Mutating a minibinder against nitrate reductase

The target was nitrate reductase from Alphaproteobacteria, possibly a single domain of it.

Target sequence: MKNLFARRAAPGRAAEVKAWVIQHLALTDDDLVTVAELACHEPGCPPVETVVTVHGSDGSRRTWCVHRALADIDEGDVTTALSGD

Starting binder sequence: SYYLFMDINDESFEFDVSEVPDKEEFAEALKELLKELNLEDKAEKLVETYTPEFEKLLRRLKDQ

In silico complex, binder last:
């Protein structure tokens, strides 16, 4: 079986973003927060985007898109995205 | 190339979407990774979370 997933050397940025989401939404360990970055390096592609998803214990799934690379996101970007939806 | 970056258990993983032919193979590979990380109890939610993002990028890749 081919190894499809490569580890990346920059852990911690996702953890910061997740911590901000958990704090602002008062989430618990029954909720699941995930962070994804969607990147394309071809002409005509949309800008890189970060997608935050909360899978709530009640079965809800809420998703926010931030039009910044994960490395560039700050707390204000997160709170703005969470508040504006 | 389209890349999907995933945060799992304080570690970061990425892959080239063109190397995975469909969502079924993606889901199987992700479940195997989660088993290795001792996260099988969260596998259903993680697969549900990341599969749509994979499909979005796969669709973009196929549509140009």
């Amino acid at each position: 079986m081919k190894n499809l997933f490569a580890r990346r050397a920059a852990p911690g940025r996702a953890a910061e973003v997740k911590a901000w989401v958990i704090q602002h939404l008062a989430l618990t360990d029954d909720d699941l927060v995930t962070v994804a970055e969607l990147a394309c390096h071809e002409p005509g592609c949309p800008p890189v985007e970060t997608v935050v998803t909360v899978h709530g214990s009640d079965g809800s799934r809420r998703t926010w898109c931030v039009h910044r690379a994960l490395a560039d996101i700050d707390e204000g970007d997160v709170t703005t995205a969470l508040s504006g939806d | 190339s389209y890349y999907l970056f995933m945060d799992i258990n304080d570690e970061s993983f990425e892959f080239d979407v063109s190397e995975v032919p469909d969502k079924e193979e993606f889901a199987e590979a992700l479940k195997e990774l989660l088993k290795e990380l001792n996260l099988e109890d969260k596998a259903e939610k993680l697969v549900e979370t990341y599969t749509p993002e994979f499909e979005k990028l796969l669709r973009r890749l196929k549509d140009q």

Every structure and outcome here reflects a computed view of the interface, and none was measured in a lab.

The first variant carried Ser12Leu in the binder's second strand, where serine had made a backbone hydrogen bond with target Arg8. Under Ser12Leu, predicted binding to the target was better. Leucine kept that bond and laid its side chain against target Arg8 and Leu70, probably covering nonpolar surface that serine could not reach. This variant replaced the starting design as the incumbent, the basis for subsequent mutations.

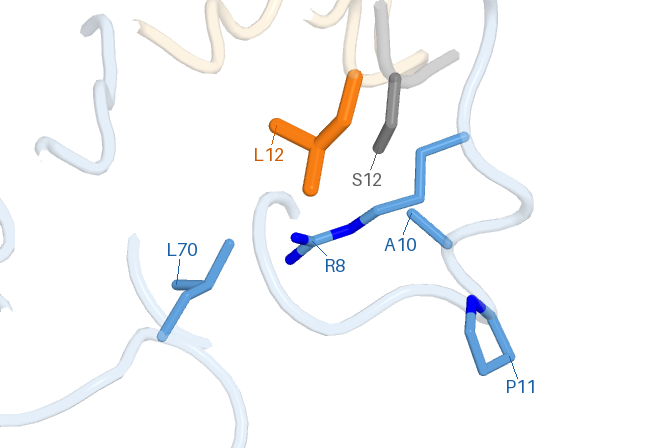
Ser12Leu, with the old side chain in gray, the new one in orange, and target Arg8, Ala10, Pro11 and Leu70 in blue. These views use one predicted model apiece and draw its polar contacts as dashes; a bond that most other predictions lack is treated as absent in the text.

Leu30Arg and Tyr50Phe came together. Leu30, in the binder's first helix, had touched target Phe5, while Tyr50, in the second, had touched target Ala36 and hydrogen-bonded to the backbone of target Val35. Predicted binding strength seemed far lower than for the incumbent. The binder could not be placed reliably, so there were no new contacts to inspect. A charge beside an aromatic patch and the loss of the tyrosine hydroxyl were both plausible causes.

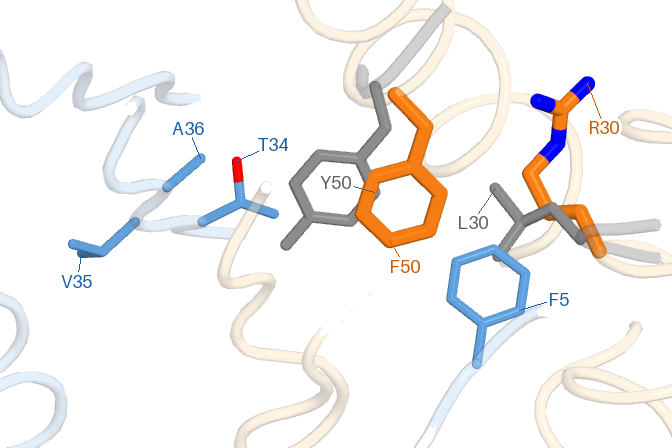
Leu30Arg and Tyr50Phe, with target Phe5, Thr34, Val35 and Ala36.

Glu48Gln was evaluated in the second helix, where the glutamate's backbone had hydrogen-bonded to target Arg61. This binder was predicted to bind about as strongly as the incumbent and was not kept. The bond survived, as expected of a backbone contact, and the charge appeared dispensable.

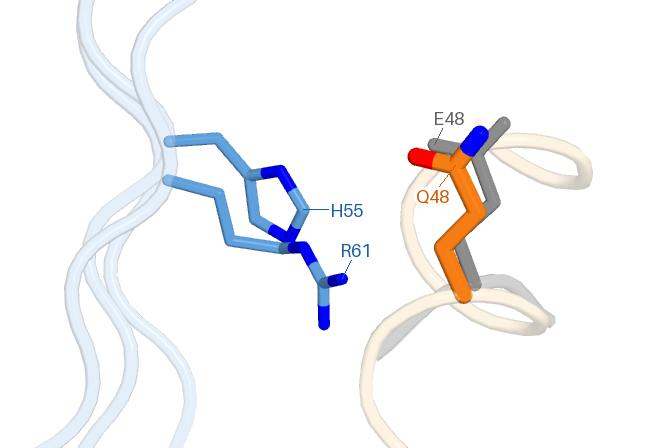
Glu48Gln, with target His55 and Arg61.

Phe15Thr replaced a second-strand ring that had rested on target Leu4 and Phe5. Under this mutation, modelled binding was essentially unaffected, and the incumbent stayed. Threonine reached only target Phe5, but binder Val20 met target Leu4 and binder Phe26 met target Phe5, which may have compensated.

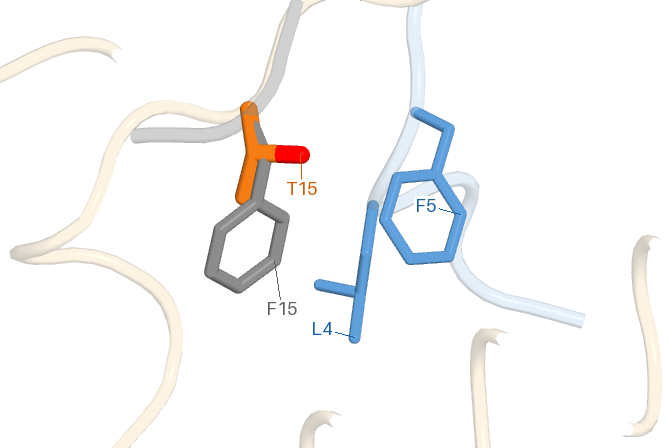
Phe15Thr, with target Leu4 and Phe5.

Phe13Leu was paired with Thr49Val. Binder Phe13, in the second strand, had touched target Phe5 and Arg7. Binder Thr49, in the second helix, had touched target Thr34 and Thr53 and hydrogen-bonded to target His55. Computed binding strength seemed level with the incumbent, so neither was adopted. Leucine retained only the Arg7 contact, and valine lay against all of threonine's partners. Binder Glu48 took up a hydrogen bond to target His55, perhaps replacing the one valine could not make.

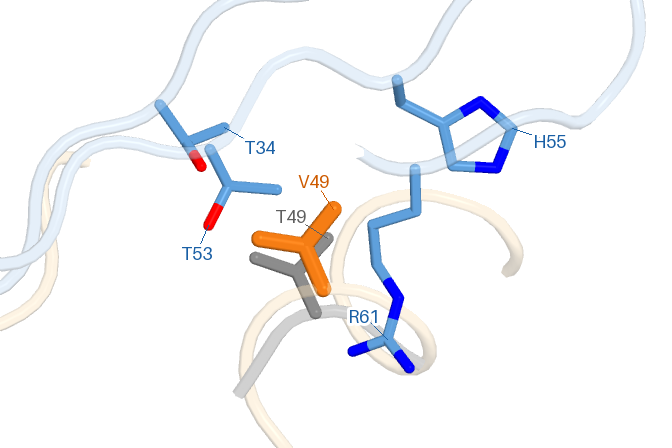
Thr49Val, with target Thr34, Thr53, His55 and Arg61.

Thr49Ser and Glu53Trp were evaluated next, altering that same threonine and a glutamate one helical turn away that had touched target Val51. This binder was predicted to bind more strongly than the incumbent. Tryptophan spread across target Leu38, Val51 and Thr63 and hydrogen-bonded to target Thr53. Serine hydrogen-bonded to target Thr34 and His55 and, through its backbone, to Arg61. A broad ring with a small polar neighbor may have fitted the target's sheet more closely, though their contributions were not separated. Both were carried forward.

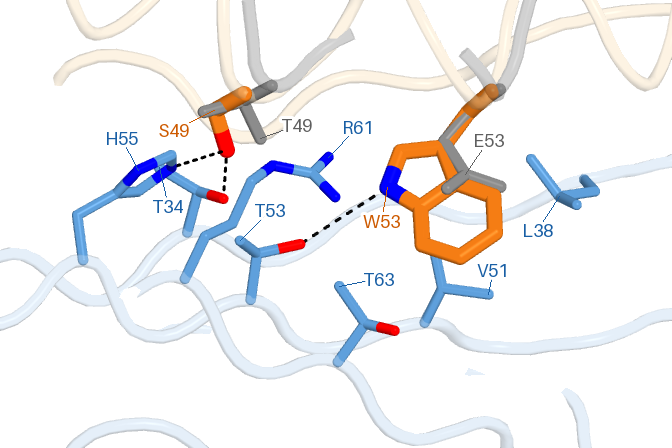
Thr49Ser and Glu53Trp, with target Thr34, Leu38, Val51, Thr53, His55, Arg61 and Thr63.

Phe5Leu and Leu57Met followed. The binder's own Phe5, in its first strand, had paired backbones with target Glu37 and touched target Arg8, Glu37 and Ala39. Binder Leu57, in the second helix, had touched target Leu38. Under these mutations, predicted binding was better. The new leucine kept only the Glu37 interactions, while methionine reached target Ala39 as well as Leu38. Less bulk on the strand or a more flexible side chain on the helix could have eased the fit. Both joined the incumbent.

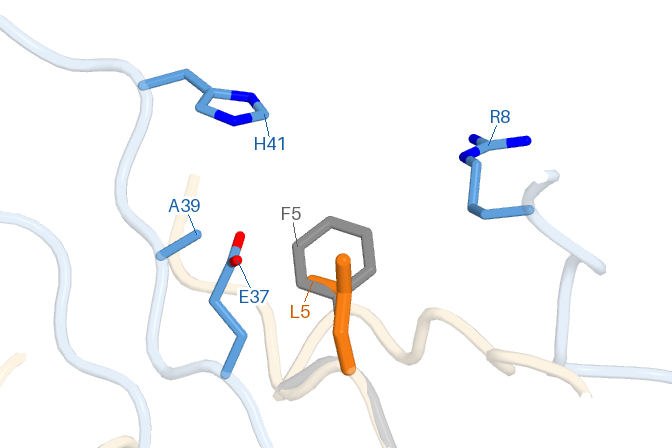
Binder Phe5Leu, with target Arg8, Glu37, Ala39 and His41.

Ala29Asp and Pro52Asp put an aspartate in each helix. The alanine had touched target Phe5, and the proline target Arg61. Modelled binding strength seemed far lower than for the incumbent, and the pair was dropped. Binder Asp29 contacted target Leu4 and Phe5, and binder Asp52 formed a salt bridge with target Arg61. These contacts did not explain the decline or assign it to either mutation.

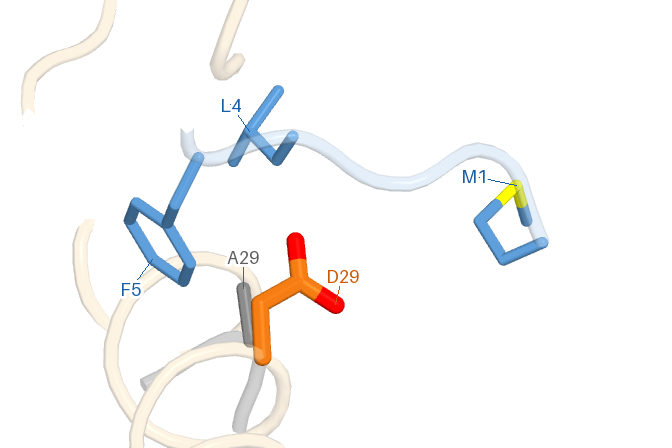
Ala29Asp, with target Met1, Leu4 and Phe5.

Pro52Asp was then evaluated alone, again replacing the proline beside target Arg61. This binder was predicted to bind far more weakly than the incumbent, so the mutation was sufficient for a large loss and was rejected. The salt bridge formed again, and binder Ser49 again lost its backbone bond to target Arg61. Proline may have supported a local helix shape that mattered more than an added charge pair.

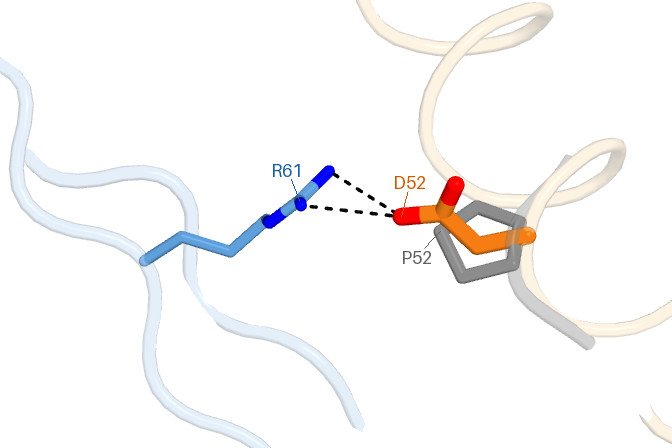
Pro52Asp, with target Arg61.

Tyr3Ile was combined with Ala29Asp, the mutation beside target Phe5. Binder Tyr3, in the first strand, had paired backbones with target Ala39 and leaned on target His41. Under this pair, predicted binding was about unchanged, and neither was kept. Isoleucine preserved the backbone bond but lost the His41 contact, and the aspartate touched target Leu4 and Phe5. Its tolerance here reinforced Pro52Asp as the likely cause of the earlier loss.

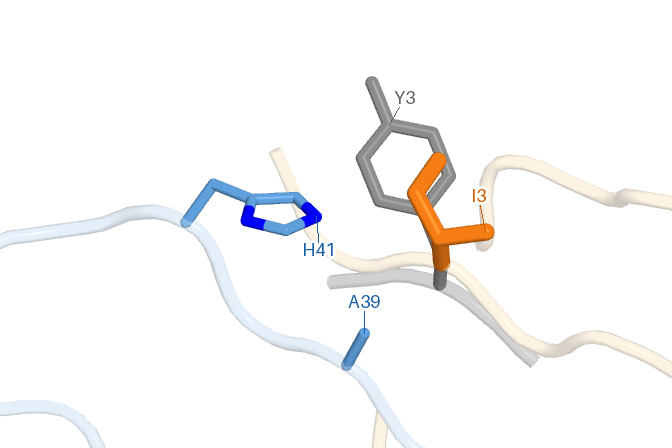
Tyr3Ile, with target Ala39 and His41.

Met6Val, in the first strand, was also tried with Ala29Asp. Both original residues had contacted target Phe5. Computed binding strength seemed level with the incumbent, which remained in place. Valine still reached that ring, while the aspartate only grazed target Leu4 and Phe5. A shorter hydrophobic side chain apparently sufficed at binder position 6.

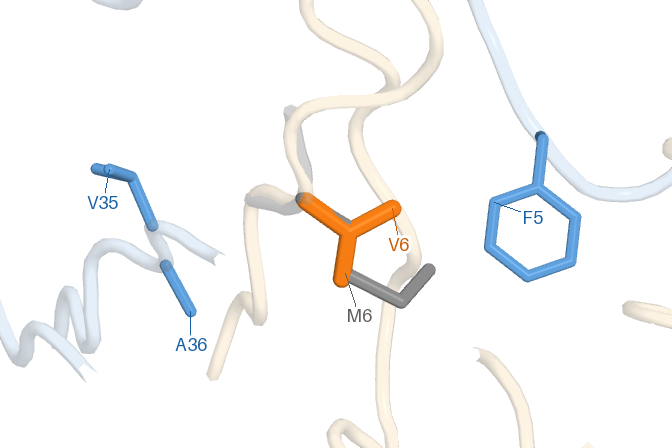
Met6Val, with target Phe5, Val35 and Ala36.

Leu5His and Leu33Ile were evaluated together. Binder Leu5 had lain against target Glu37 and paired with its backbone, and binder Leu33, in the first helix, had touched target Phe5. This binder was predicted to bind far more weakly than the incumbent and was discarded. Isoleucine kept its contact, but histidine retained only the backbone bond, and binder Leu12 lost touch with target Leu70. A polar ring at position 5 may have disturbed nearby packing, although the branched isoleucine could also have strained its helix.

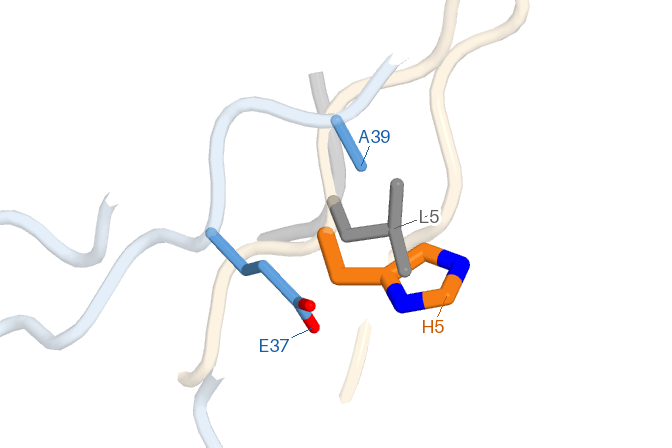
Leu5His, with target Glu37 and Ala39.

Tyr3Ile, beside target Ala39 and His41, returned with Arg60Tyr. The arginine, in the second helix, had touched target Pro46 and formed a salt bridge with target Glu49. Under these mutations, modelled binding was essentially unaffected, and the incumbent stood. Isoleucine again kept just the backbone bond, and tyrosine stayed against Pro46. Binder Lys56 took over the bridge to target Glu49, possibly masking the arginine's loss.

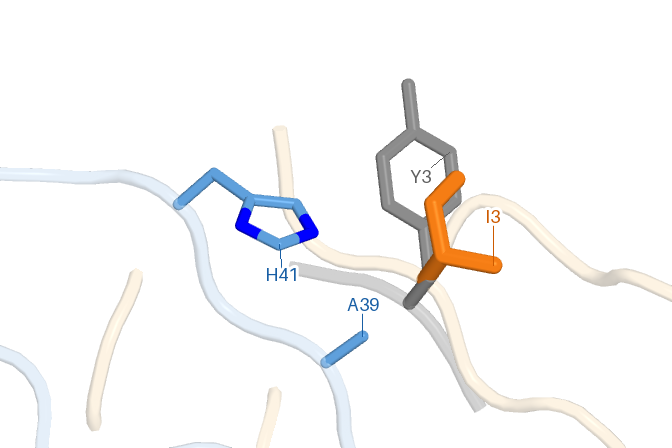
Tyr3Ile, with target Ala39 and His41.

Glu14Lys was paired with Ser49Asn. Binder Glu14, in the second strand, had paired backbones with target Ala6 and formed a salt bridge with target Arg8. The serine had hydrogen-bonded to target Thr34, His55 and Arg61. Predicted binding strength seemed lower than for the incumbent, and both were set aside. Lysine kept the backbone pairing but brought a positive charge close to Arg8, while asparagine retained only the Thr34 hydrogen bond. Repulsion, a disrupted polar network or both could have been responsible.

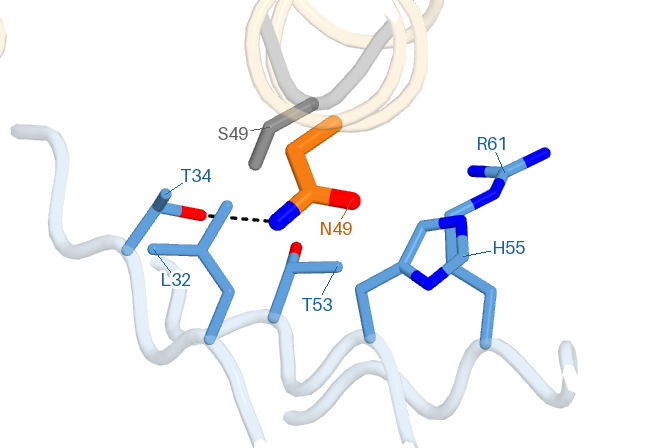
Ser49Asn, with target Leu32, Thr34, Thr53, His55 and Arg61.

Leu4Val and Glu19Thr were evaluated next. Binder Leu4, in the first strand, had only brushed target Ala36, Glu37 and Leu38, and binder Glu19, in a loop, had touched the target's Leu4. This binder was expected to bind about as strongly as the incumbent and was not adopted. Valine settled against target Leu38 while threonine nearly lost its contact, suggesting minor or offsetting effects.

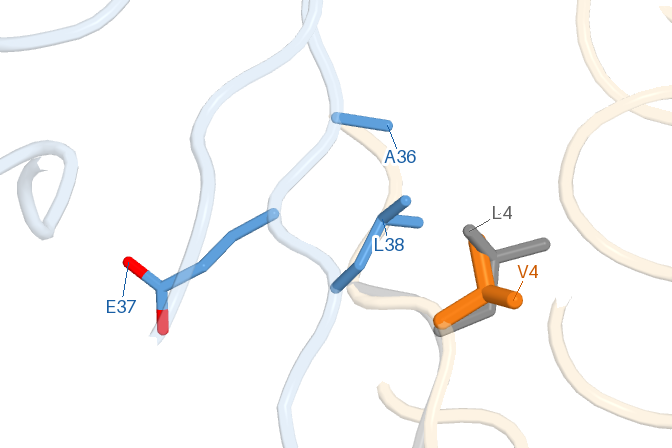
Binder Leu4Val, with target Ala36, Glu37 and Leu38.

Glu11Gln neutralized a second-strand residue that had formed a salt bridge with target Arg7. Under Glu11Gln, predicted binding was about the same, and glutamate stayed. Glutamine lay along the arginine and hydrogen-bonded to it, apparently an adequate substitute for the charge pair.

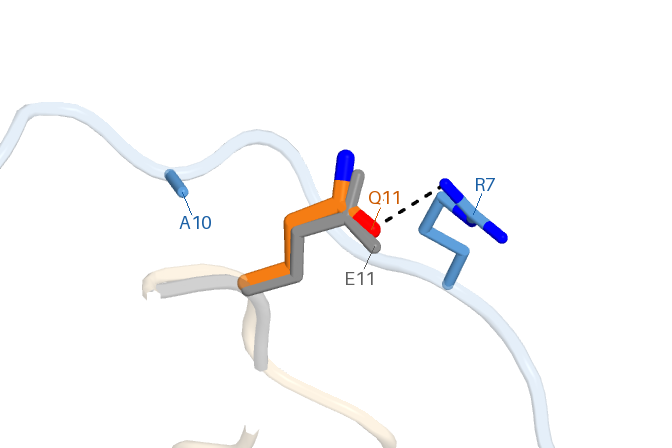
Glu11Gln, with target Arg7 and Ala10.

Lys45Gln changed a second-helix residue that had rested on target Leu32. Modelled binding strength seemed level with the incumbent, so lysine was retained. Glutamine made the same contact, which probably depended on the side chain's carbon stem more than its charged tip.

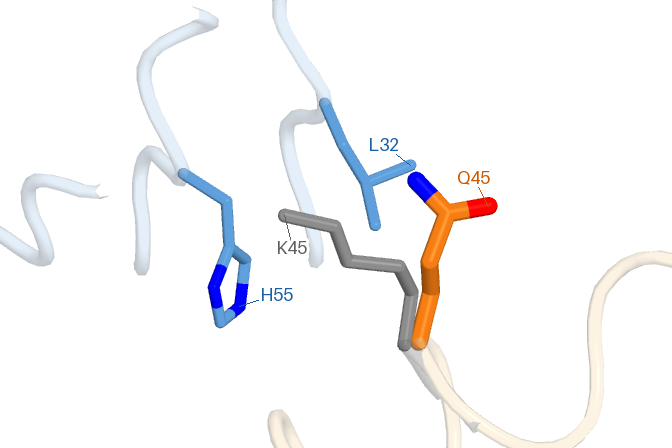
Lys45Gln, with target Leu32 and His55.

Met57Tyr was evaluated where methionine had touched target Leu38 and Ala39. This binder was predicted to bind far more weakly than the incumbent and was rejected. Tyrosine kept only the Leu38 contact, and binder Trp53 and Lys56 both lost their hold on that target residue. The rigid ring probably crowded a site that had accommodated leucine and methionine.

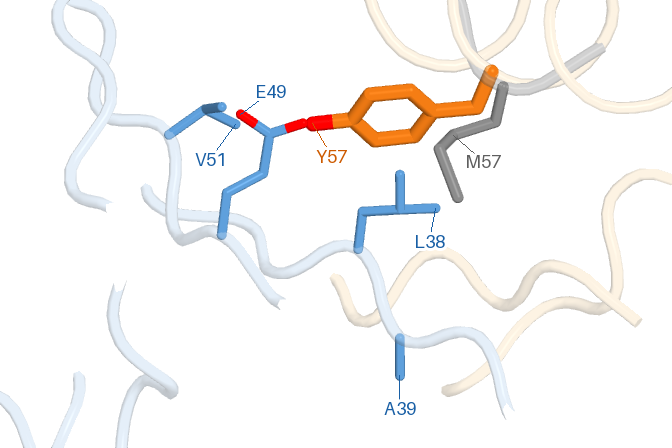
Met57Tyr, with target Leu38, Ala39, Glu49 and Val51.

Tyr3Phe removed the hydroxyl from the residue that had paired with target Ala39 and leaned on target His41. Under Tyr3Phe, computed binding was essentially unaffected, and the mutation was not kept. Both contacts persisted, suggesting that the hydroxyl contributed little.

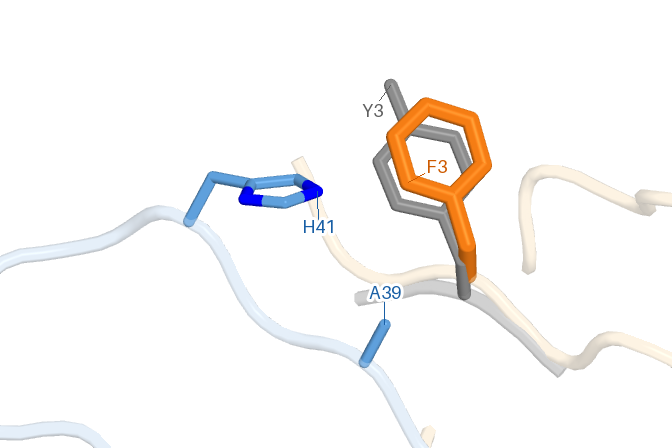
Tyr3Phe, with target Ala39 and His41.

The best design overall was the incumbent carrying Phe5Leu, Ser12Leu, Thr49Ser, Glu53Trp and Leu57Met. It was predicted to bind far better than the starting design, and its interface was modelled with confidence.

Final binder sequence: SYYLLMDINDELFEFDVSEVPDKEEFAEALKELLKELNLEDKAEKLVESYTPWFEKMLRRLKDQ

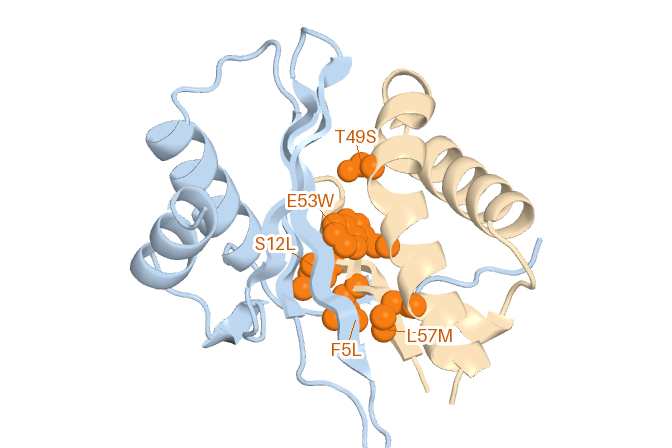
The whole final complex, with the target in pale blue, the binder in pale orange and the side chains that differ from the start as orange spheres.

The predictions favored a binder that paired its strands with the target's backbone, using positions 3, 5 and 7 against target Ala39, Glu37 and Val35, and positions 12 and 14 against target Arg8 and Ala6. Leucine at binder position 12, reaching target Leu70, was the only gain traced to a single mutation. Leucine was also favored at position 5, as part of a pair. Hydrophobic binder residues at 6, 13, 15, 30 and 33 surrounded target Phe5, and acidic ones at 7, 10 and 14 faced target Lys18 or Arg8.

Along the binder's second helix, the predictions favored a small hydrogen-bonding serine at 49, tyrosine at 50, proline at 52, a broad tryptophan at 53 and a flexible methionine at 57, although the evidence at 49, 50 and 53, and for methionine over leucine, came from paired mutations. Binder positions 3, 4, 6, 11, 13, 15, 19, 29, 45, 48 and 60 tolerated the substitutions tried without clear benefit.

The clearest things to avoid were aspartate at 52, despite its salt bridge, and tyrosine at 57. The predictions also disfavored Leu30Arg with Tyr50Phe, Leu5His with Leu33Ile and, less severely, Glu14Lys with Ser49Asn, without showing which member of each pair was responsible.